Mutational analysis of a minibinder against Edaphobacter NusG

The target was NusG from Edaphobacter, a bacterial transcription antitermination protein.

Target sequence: MTQTDTMQNLGLKPHWYVAYTLPRHEKSIADRLIHQDVETYLPLYSSVRKWNRRLVEIELPLFPGYVFVKMVITDKVRVLSHPGLIRLVGFNGNATALPDGEVERLRSILGVWKAEPYPFLTAGKQIRVKSGPFANVEGRIVRRKGKMRLIVSLELIQRSILLEMDAFEAQLAS

Starting minibinder sequence: QQQIKYTEEEKALIHQYARILFEAGGKFDPKVIEELQKIEEKSNPKVKKNMAILLGIFKAMNQ

Backbone model:
């Protein structure tokens, strides 16, 4: 009697993938995946809305319809079992892993700068990240009345975010 | 919670780094590089990693 499954799973490594979800189901799907011990990342941003004479702050997905999931690809059947999760982003039915470090870079940027959704490729001809280690990041510097803004894009999902990079007043010794 | 957290001191270094990059407008002459390196020398590895991400973005923007 031989064992059935000792095999090459030792060679498989977890990668970040993007799950495409039903609209407005991102939070519930992320919560369920986390509860099932699936490493999940759902970046949110705060949107302030005026309602009556009061300001109401709500948190919305920074990338609507997308949730980041770190897993070994052989776990995809279990992950796809969630009813609001439509598919994993990829080509020809094959999920595409995000480049190594891309989610970590996004977490680093969002740890410092406030962000909000931005139309993909609206920067026009200012600046575009091409091939290379930052190929999935597109930057545009927008300076207006002393504000600094940077547009960053994720190529795999064709989505952009606007970073508010208000200058800190700290100066070098004059 | 899912973001990498930085202390206020760490953010201040990153903000200073970003300001130099922004004001340089993608021109990395030796004076700009020296100023960036001075800030890098004050920074722990986590902060340096964030700075490297910013630097890469600005370098690519000027290709």
């Amino acid at each position: 009697m031989t064992q059935t499954d000792t095999m090459q799973n030792l060679g498989l490594k977890p990668h970040w993938y993007v799950a495409y979800t039903l609209p407005r189901h991102e939070k519930s799907i992320a919560d369920r995946l986390i509860h099932q011990d699936v490493e999940t990342y759902l970046p949110l941003y705060s949107s302030v809305r005026k309602w009556n004479r009061r300001l109401v702050e709500i948190e919305l997905p920074l990338f609507p319809g997308y949730v980041f999931v770190k897993m070994v690809i052989t776990d995809k059947v279990r992950v796809l079992s969630h009813p609001g999760l439509i598919r994993l982003v990829g080509f020809n039915g094959n999920a595409t892993a995000l480049p190594d470090g891309e989610v970590e870079r996004l977490r680093s940027i969002l740890g410092v700068w406030k962000a909000e959704p931005y139309p993909f490729l609206t920067a026009g001809k200012q600046i575009r990240v091409k091939s290379g280690p930052f190929a999935n990041v597109e930057g545009r510097i927008v300076r207006r009345k002393g504000k600094m803004r940077l547009i960053v894009s994720l190529e795999l999902i064709q989505r952009s975010i606007l970073l508010e990079m208000d200058a800190f007043e700290a100066q070098l010794a004059s | 919670q899912q973001q990498i957290k930085y202390t206020e001191e760490e953010k201040a270094l990153i903000h200073q780094y970003a300001r130099i990059l922004f004001e340089a407008g993608g021109k990395f002459d030796p004076k700009v590089i020296e100023e960036l390196q001075k800030i890098e020398e004050k920074s722990n590895p986590k902060v340096k990693k964030n700075m490297a991400i910013l630097l890469g973005i600005f370098k690519a923007m000027n290709q």

The site comprised a target helix (E104 to V112), the adjoining W113, a loop bearing Y41 and L42, and strands carrying I141, R143, M148 and L150. The binder approached it with an N-terminal loop and helices 1 and 3. All structures and outcomes here came from computational prediction, and none was measured experimentally. Each mutant was built from, and compared with, the best design so far. Mutations always refer to the binder.

(1) I4→R with E35→A ranked far worse. Binder I4, in the N-terminal loop, had rested against target R107 and S108, whereas E35 in helix 2 had no stable contact. The mutant could not be placed reliably. Repulsion between the new arginine and R107 was one possible cause.

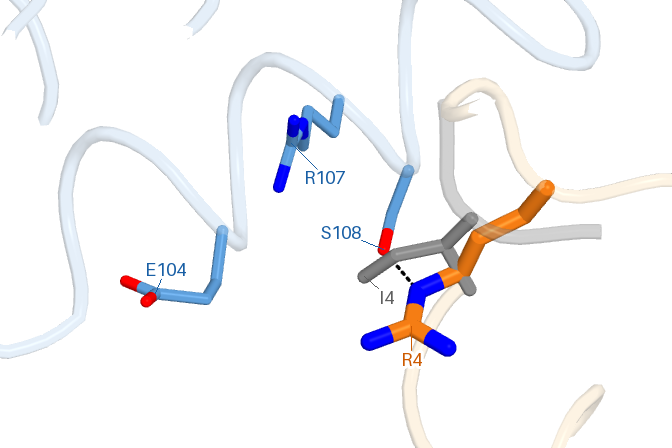
I4→R near target E104, R107 and S108, with the old side chain gray, the new one orange and target residues blue. In every panel, a dashed line is a polar contact in that particular model; the discussion ignores those that don't recur across predictions.

(2) Q2→N with N50→L left predicted affinity essentially unchanged. The shorter N2 kept the loop's backbone hydrogen bond to target R107 but lost contact with target L42. In helix 3, L50 traded a hydrogen bond to the target S108 backbone for nonpolar contact with S108, I109 and V112. Gains and losses may have cancelled, and the starting design was retained.

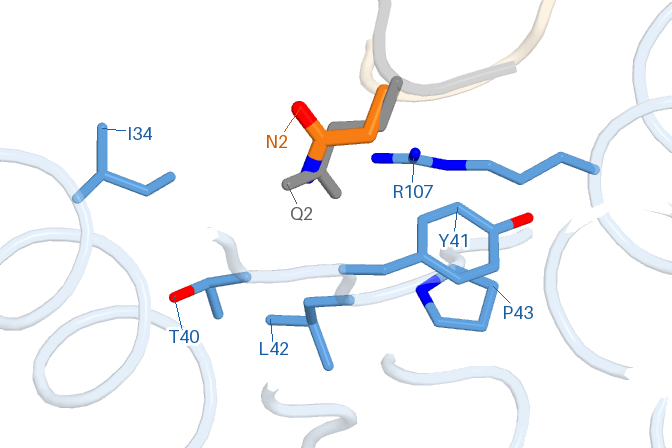
Q2→N near target Y41, L42 and R107.

(3) Q2→N with H15→K increased predicted affinity. This time N2 preserved the hydrogen bonds to target R107 and the L42 backbone. In helix 1, K15 lay against target W113, as histidine had, and also reached A167, while binder F22 gained contact with target K147 and A167. The flexible lysine may have helped seat this helix, although its effect was not isolated. Both mutations were carried forward.

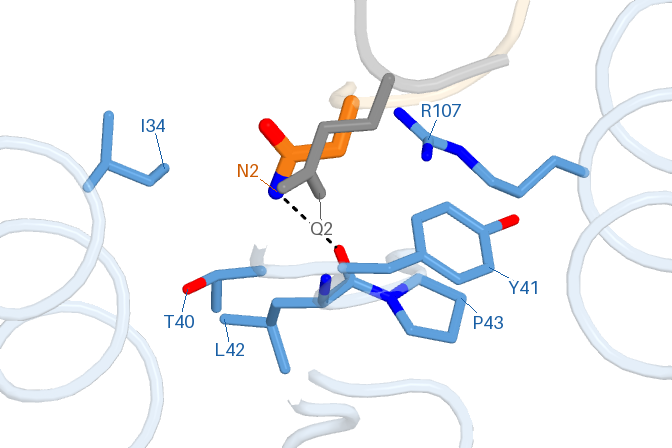
Q2→N with target T40, Y41, L42 and R107.

(4) Predicted binding was much weaker with Q1→E and F22→K, and no dependable binding mode emerged. Binder Q1 had only grazed target L42, L44 and E59, but F22 in helix 1 had nestled against target G146, K147, M148, M165 and A167. Replacing that ring with a positive charge near K147 was plausibly costly, and E1 may also have been repelled by E59.

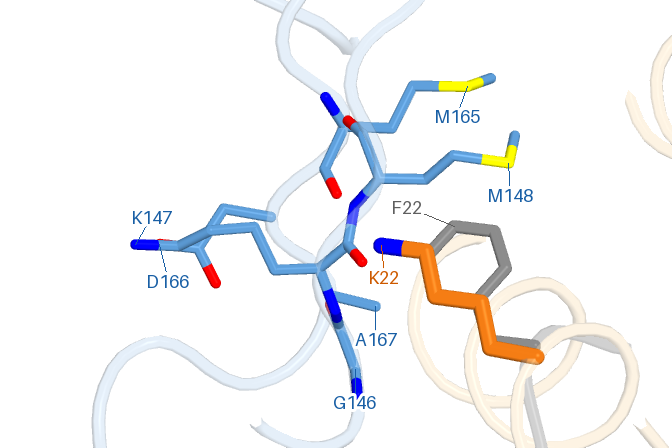
F22→K, overlaid on the earlier design's pose, near target K147, M148, M165 and A167.

(5) N50→I with L54→W was expected to hurt substantially. In helix 3, N50 had hydrogen-bonded to the target S108 backbone and L54 had fitted against target W113 and M165. The mutant's position was uncertain. Both replacements were hydrophobic, so shape was a likely problem: tryptophan may have been too bulky, or β-branched isoleucine ill-suited to this helical position.

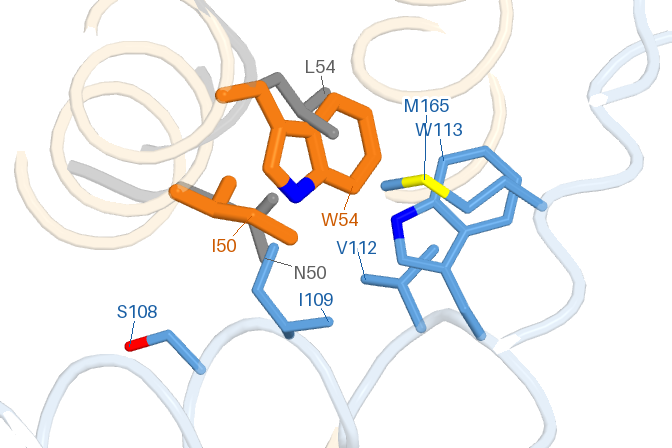
L54→W and N50→I, superimposed on the earlier design's pose, near target S108, I109, W113 and M165.

(6) R19→E with I53→M sharply decreased predicted affinity and left no trustworthy pose. Binder R19 in helix 1 had touched target A167 and F168, and I53 in helix 3 had met target R105, I109 and P133. The charge reversal may have been unfavorable near target D166, or flexible methionine may have fitted less snugly than isoleucine.

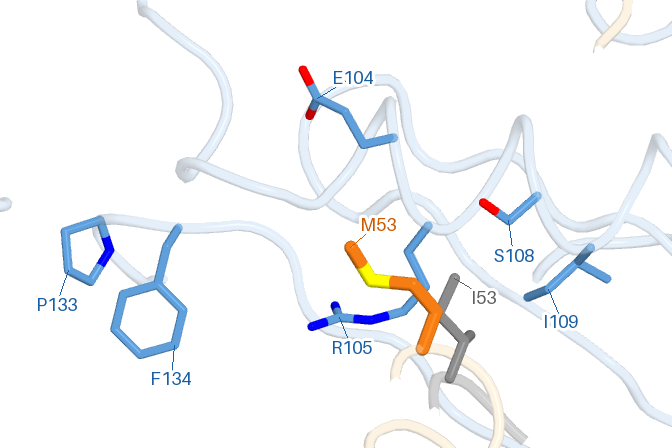
I53→M near target R105, I109 and P133.

(7) The mutant carrying E23→D and M61→Q ranked much worse. Position 23 in helix 1 made no lasting contact with either side chain. Late in helix 3, M61 had covered target G139, M148 and L150, but Q61 engaged nothing consistently. The binder shifted, and its K15 and F22 left target A167. A polar amide probably suited this nonpolar strand surface poorly.

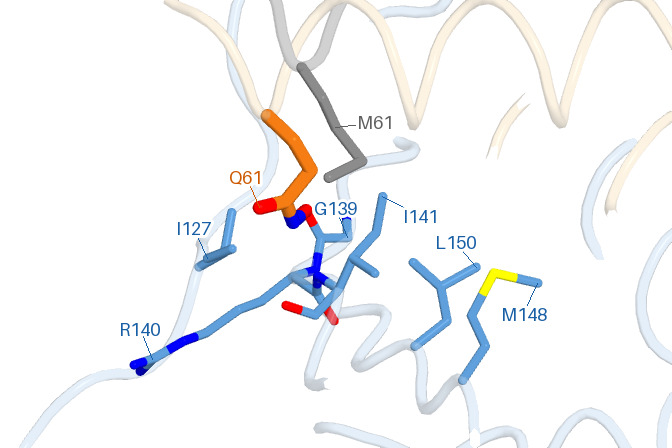
M61→Q near target G139, M148 and L150.

(8) Q3→N with N50→L strengthened predicted binding. Loop residue N3 kept glutamine's hydrogen bond to the target L110 backbone and added one to Y41. L50 gave up its predecessor's hydrogen bond and settled against target S108 and I109. As the binder shifted, its I4 formed a backbone-to-backbone hydrogen bond with target R107 and its I14 regained target W113, although its K15 and F22 lost target A167. Closer anchoring along the target helix may have outweighed those losses. Both mutations were kept in the new best design so far.

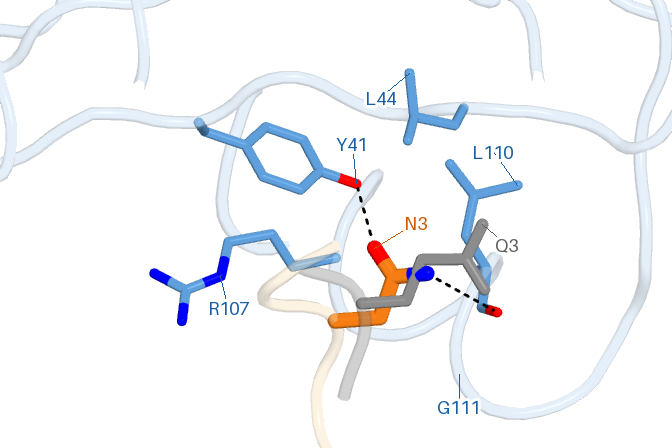
Q3→N near target Y41, R107 and L110.

(9) A large drop in predicted affinity followed A18→G with I53→S, and the complex could not be modelled with confidence. Binder A18 in helix 1 had touched target W113, and I53 had leaned on target R105 and I109. Both mutations removed nonpolar surface, and glycine may also have destabilized the helix.

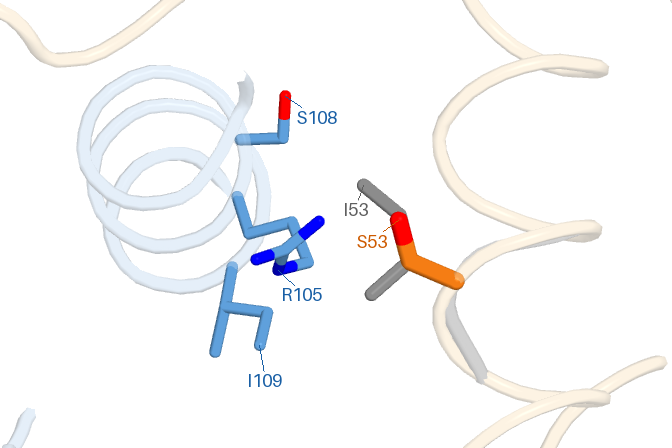
I53→S, overlaid on the earlier design's pose, near target R105, S108 and I109.

(10) N3→P with M61→L ranked far worse. L61 maintained methionine's contact with target I141, but P3 lost the hydrogen bonds to target Y41 and L110, and the backbone bond between binder I4 and target R107 disappeared. These changes pointed toward proline, which cannot donate hydrogen bonds and restricts the backbone, although it was not tested alone.

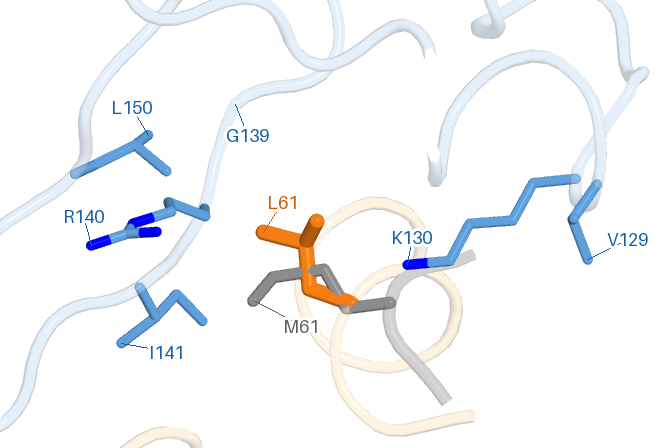
M61→L near target G139, I141 and L150.

(11) Predicted binding was weaker with Q1→L and E35→F. L1 still touched target L44, but the backbone hydrogen bond that Q1 had made with target L42 was lost and the binder moved. F35 remained unengaged. Since leucine has the same backbone groups, the lost bond probably reflected a repositioned terminus.

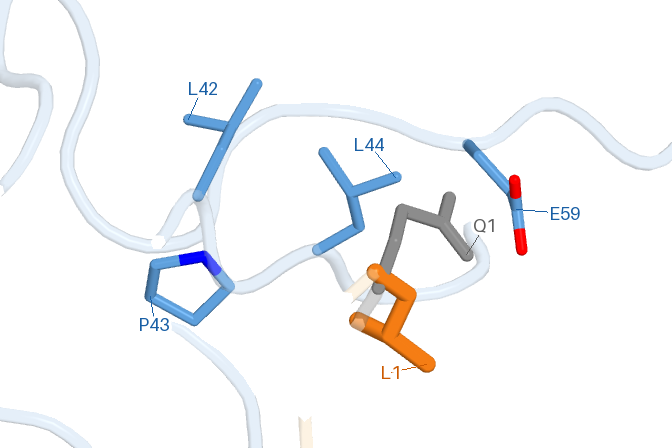
Q1→L near target L42, L44 and E59.

(12) F22→D with E35→Y was expected to hurt considerably. Binder F22 had lain across target I141, R143 and M148. In a shifted pose, D22 formed a salt bridge with R143 and still touched M148, but it lost I141 and sat near the like-charged target D166. Y35 made no persistent contact. The salt bridge apparently did not make up for the ring, consistent with the result for F22→K.

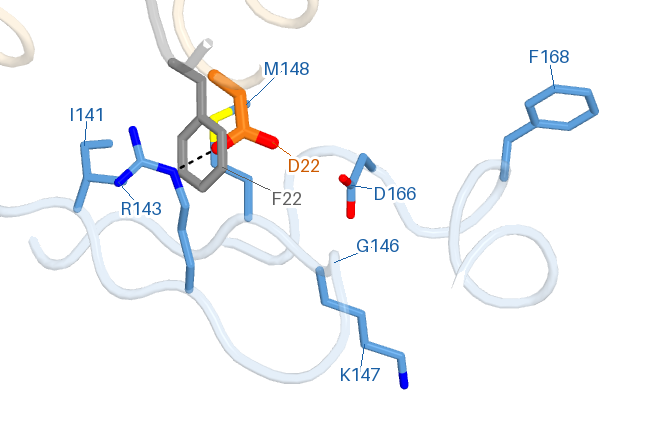
F22→D near target I141, R143, M148 and D166.

(13) G25→A with L54→R greatly decreased predicted affinity, leaving the binder without a well-defined position. Binder G25, in the loop after helix 1, had no regular contact, while L54 had rested on target W113. Arginine probably fitted this hydrophobic spot poorly, though losing glycine could also have strained the loop.

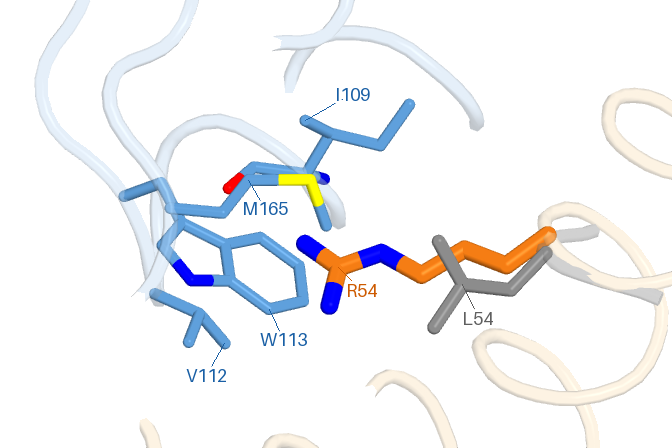
L54→R, superimposed on the earlier design's pose, near target I109, V112, W113 and M165.

(14) E35→D with A60→R ranked about the same and was not adopted. Neither position 35 in helix 2 nor position 60 in helix 3 engaged the target before or after mutation, which probably explained the tolerance. Binder N3 lost its hydrogen bond to the target L110 backbone without evident cost.

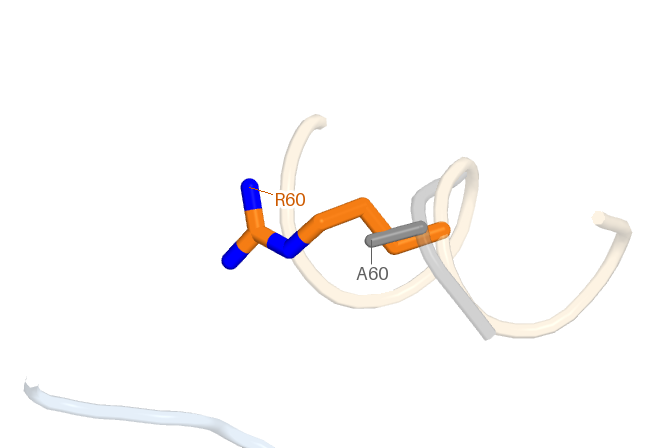
A60→R, with no target residue close enough to be drawn.

(15) N3→Q with N62→F made predicted binding much weaker. The restored glutamine touched target L110 but formed neither of asparagine's hydrogen bonds. The binder shifted, and its I4 lost the backbone bond to target R107. At the end of helix 3, previously unengaged position 62 now met target I141. Because earlier designs had tolerated Q3, the added ring may have contributed by displacing the binder.

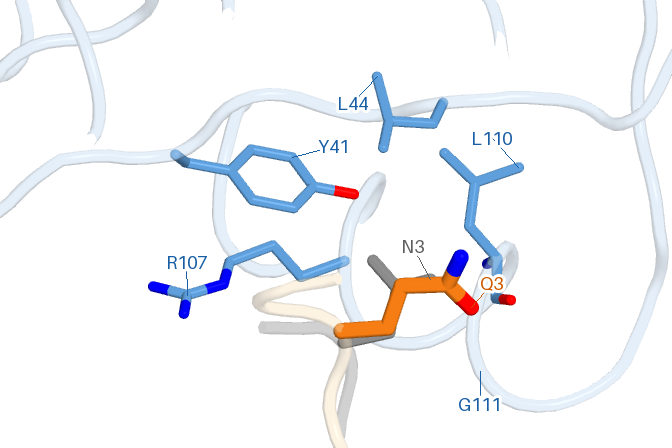
N3→Q near target Y41, R107 and L110.

(16) R19→Y with I57→Y produced no appreciable change in predicted affinity and was not kept. Binder R19 had formed a salt bridge with target D166, whereas Y19 merely brushed target M148. In helix 3, Y57 retained isoleucine's contact with target L150 and also reached I109 as the pose shifted. The extra contact may have offset the lost bridge, or both changes may have mattered little.

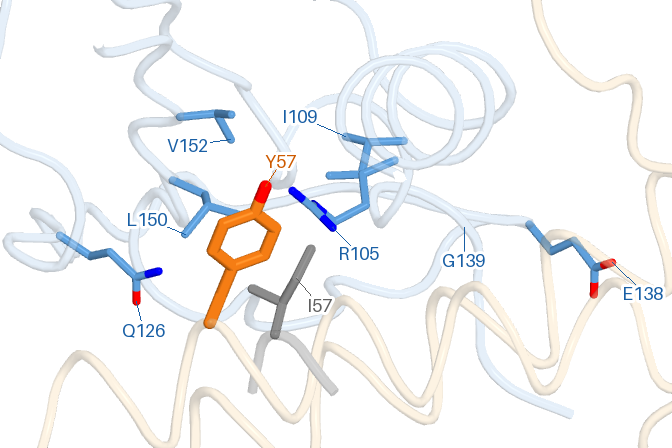
I57→Y near target I109 and L150.

(17) I4→L with K15→G ranked far worse and yielded no credible pose. Binder I4 had adjoined target R107 and S108, with a backbone bond to R107, and K15 had covered target V112 and W113. Glycine removed that cover and may have loosened helix 1, while leucine may have suited the N-terminal loop less well than β-branched isoleucine.

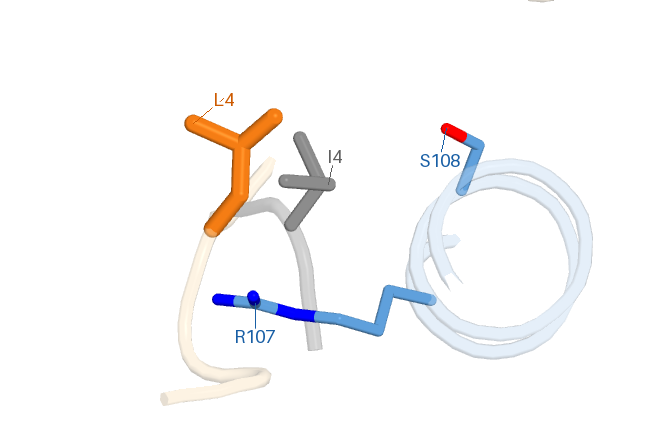
I4→L, overlaid on the earlier design's pose, near target R107 and S108.

The best design overall was mutant 8, carrying Q2→N, Q3→N, H15→K and N50→L. It ranked far better than the starting design, and its interface was predicted with confidence.

Final minibinder sequence: QNNIKYTEEEKALIKQYARILFEAGGKFDPKVIEELQKIEEKSNPKVKKLMAILLGIFKAMNQ

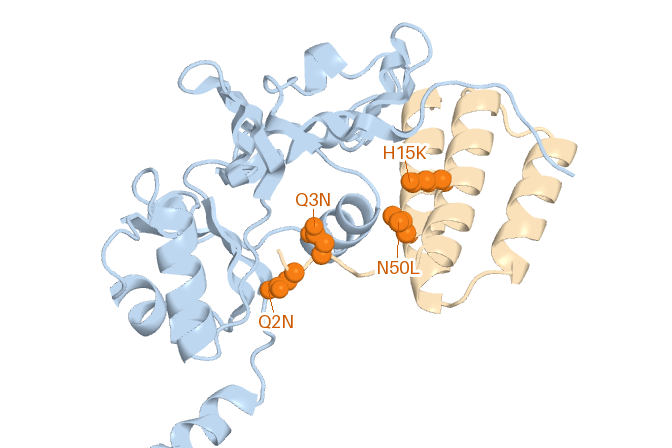
The final complex, with the target pale blue, the binder pale orange and side chains that differ from the start as orange spheres.

Because mutations came in pairs, preferences at single positions remained inferences. The predictions favored an N-terminal loop anchored by hydrogen bonds: the backbones of binder residues 1, 2 and 4 to target L42 and R107, and a short amide at position 3 to Y41 and the L110 backbone, with isoleucine retained at position 4.

They also favored nonpolar cover over the target helix and W113, supplied by binder Y6, I14, A18, L50, I53, L54 and the aliphatic stem of K15. The target strands around I141, M148 and L150 were best matched by an aromatic ring at binder position 22 and hydrophobic side chains at 57, 58 and 61. Binder R19 and K49 formed salt bridges with target D166 and E104, although the former appeared replaceable and the latter was untested.

The predictions argued against charge at binder positions 4, 22 or 54, tryptophan at 54, small or polar replacements at 53 or 61, glycine in helix 1 and proline at position 3. New contacts were not enough when the loop's anchoring or the hydrophobic cover was lost.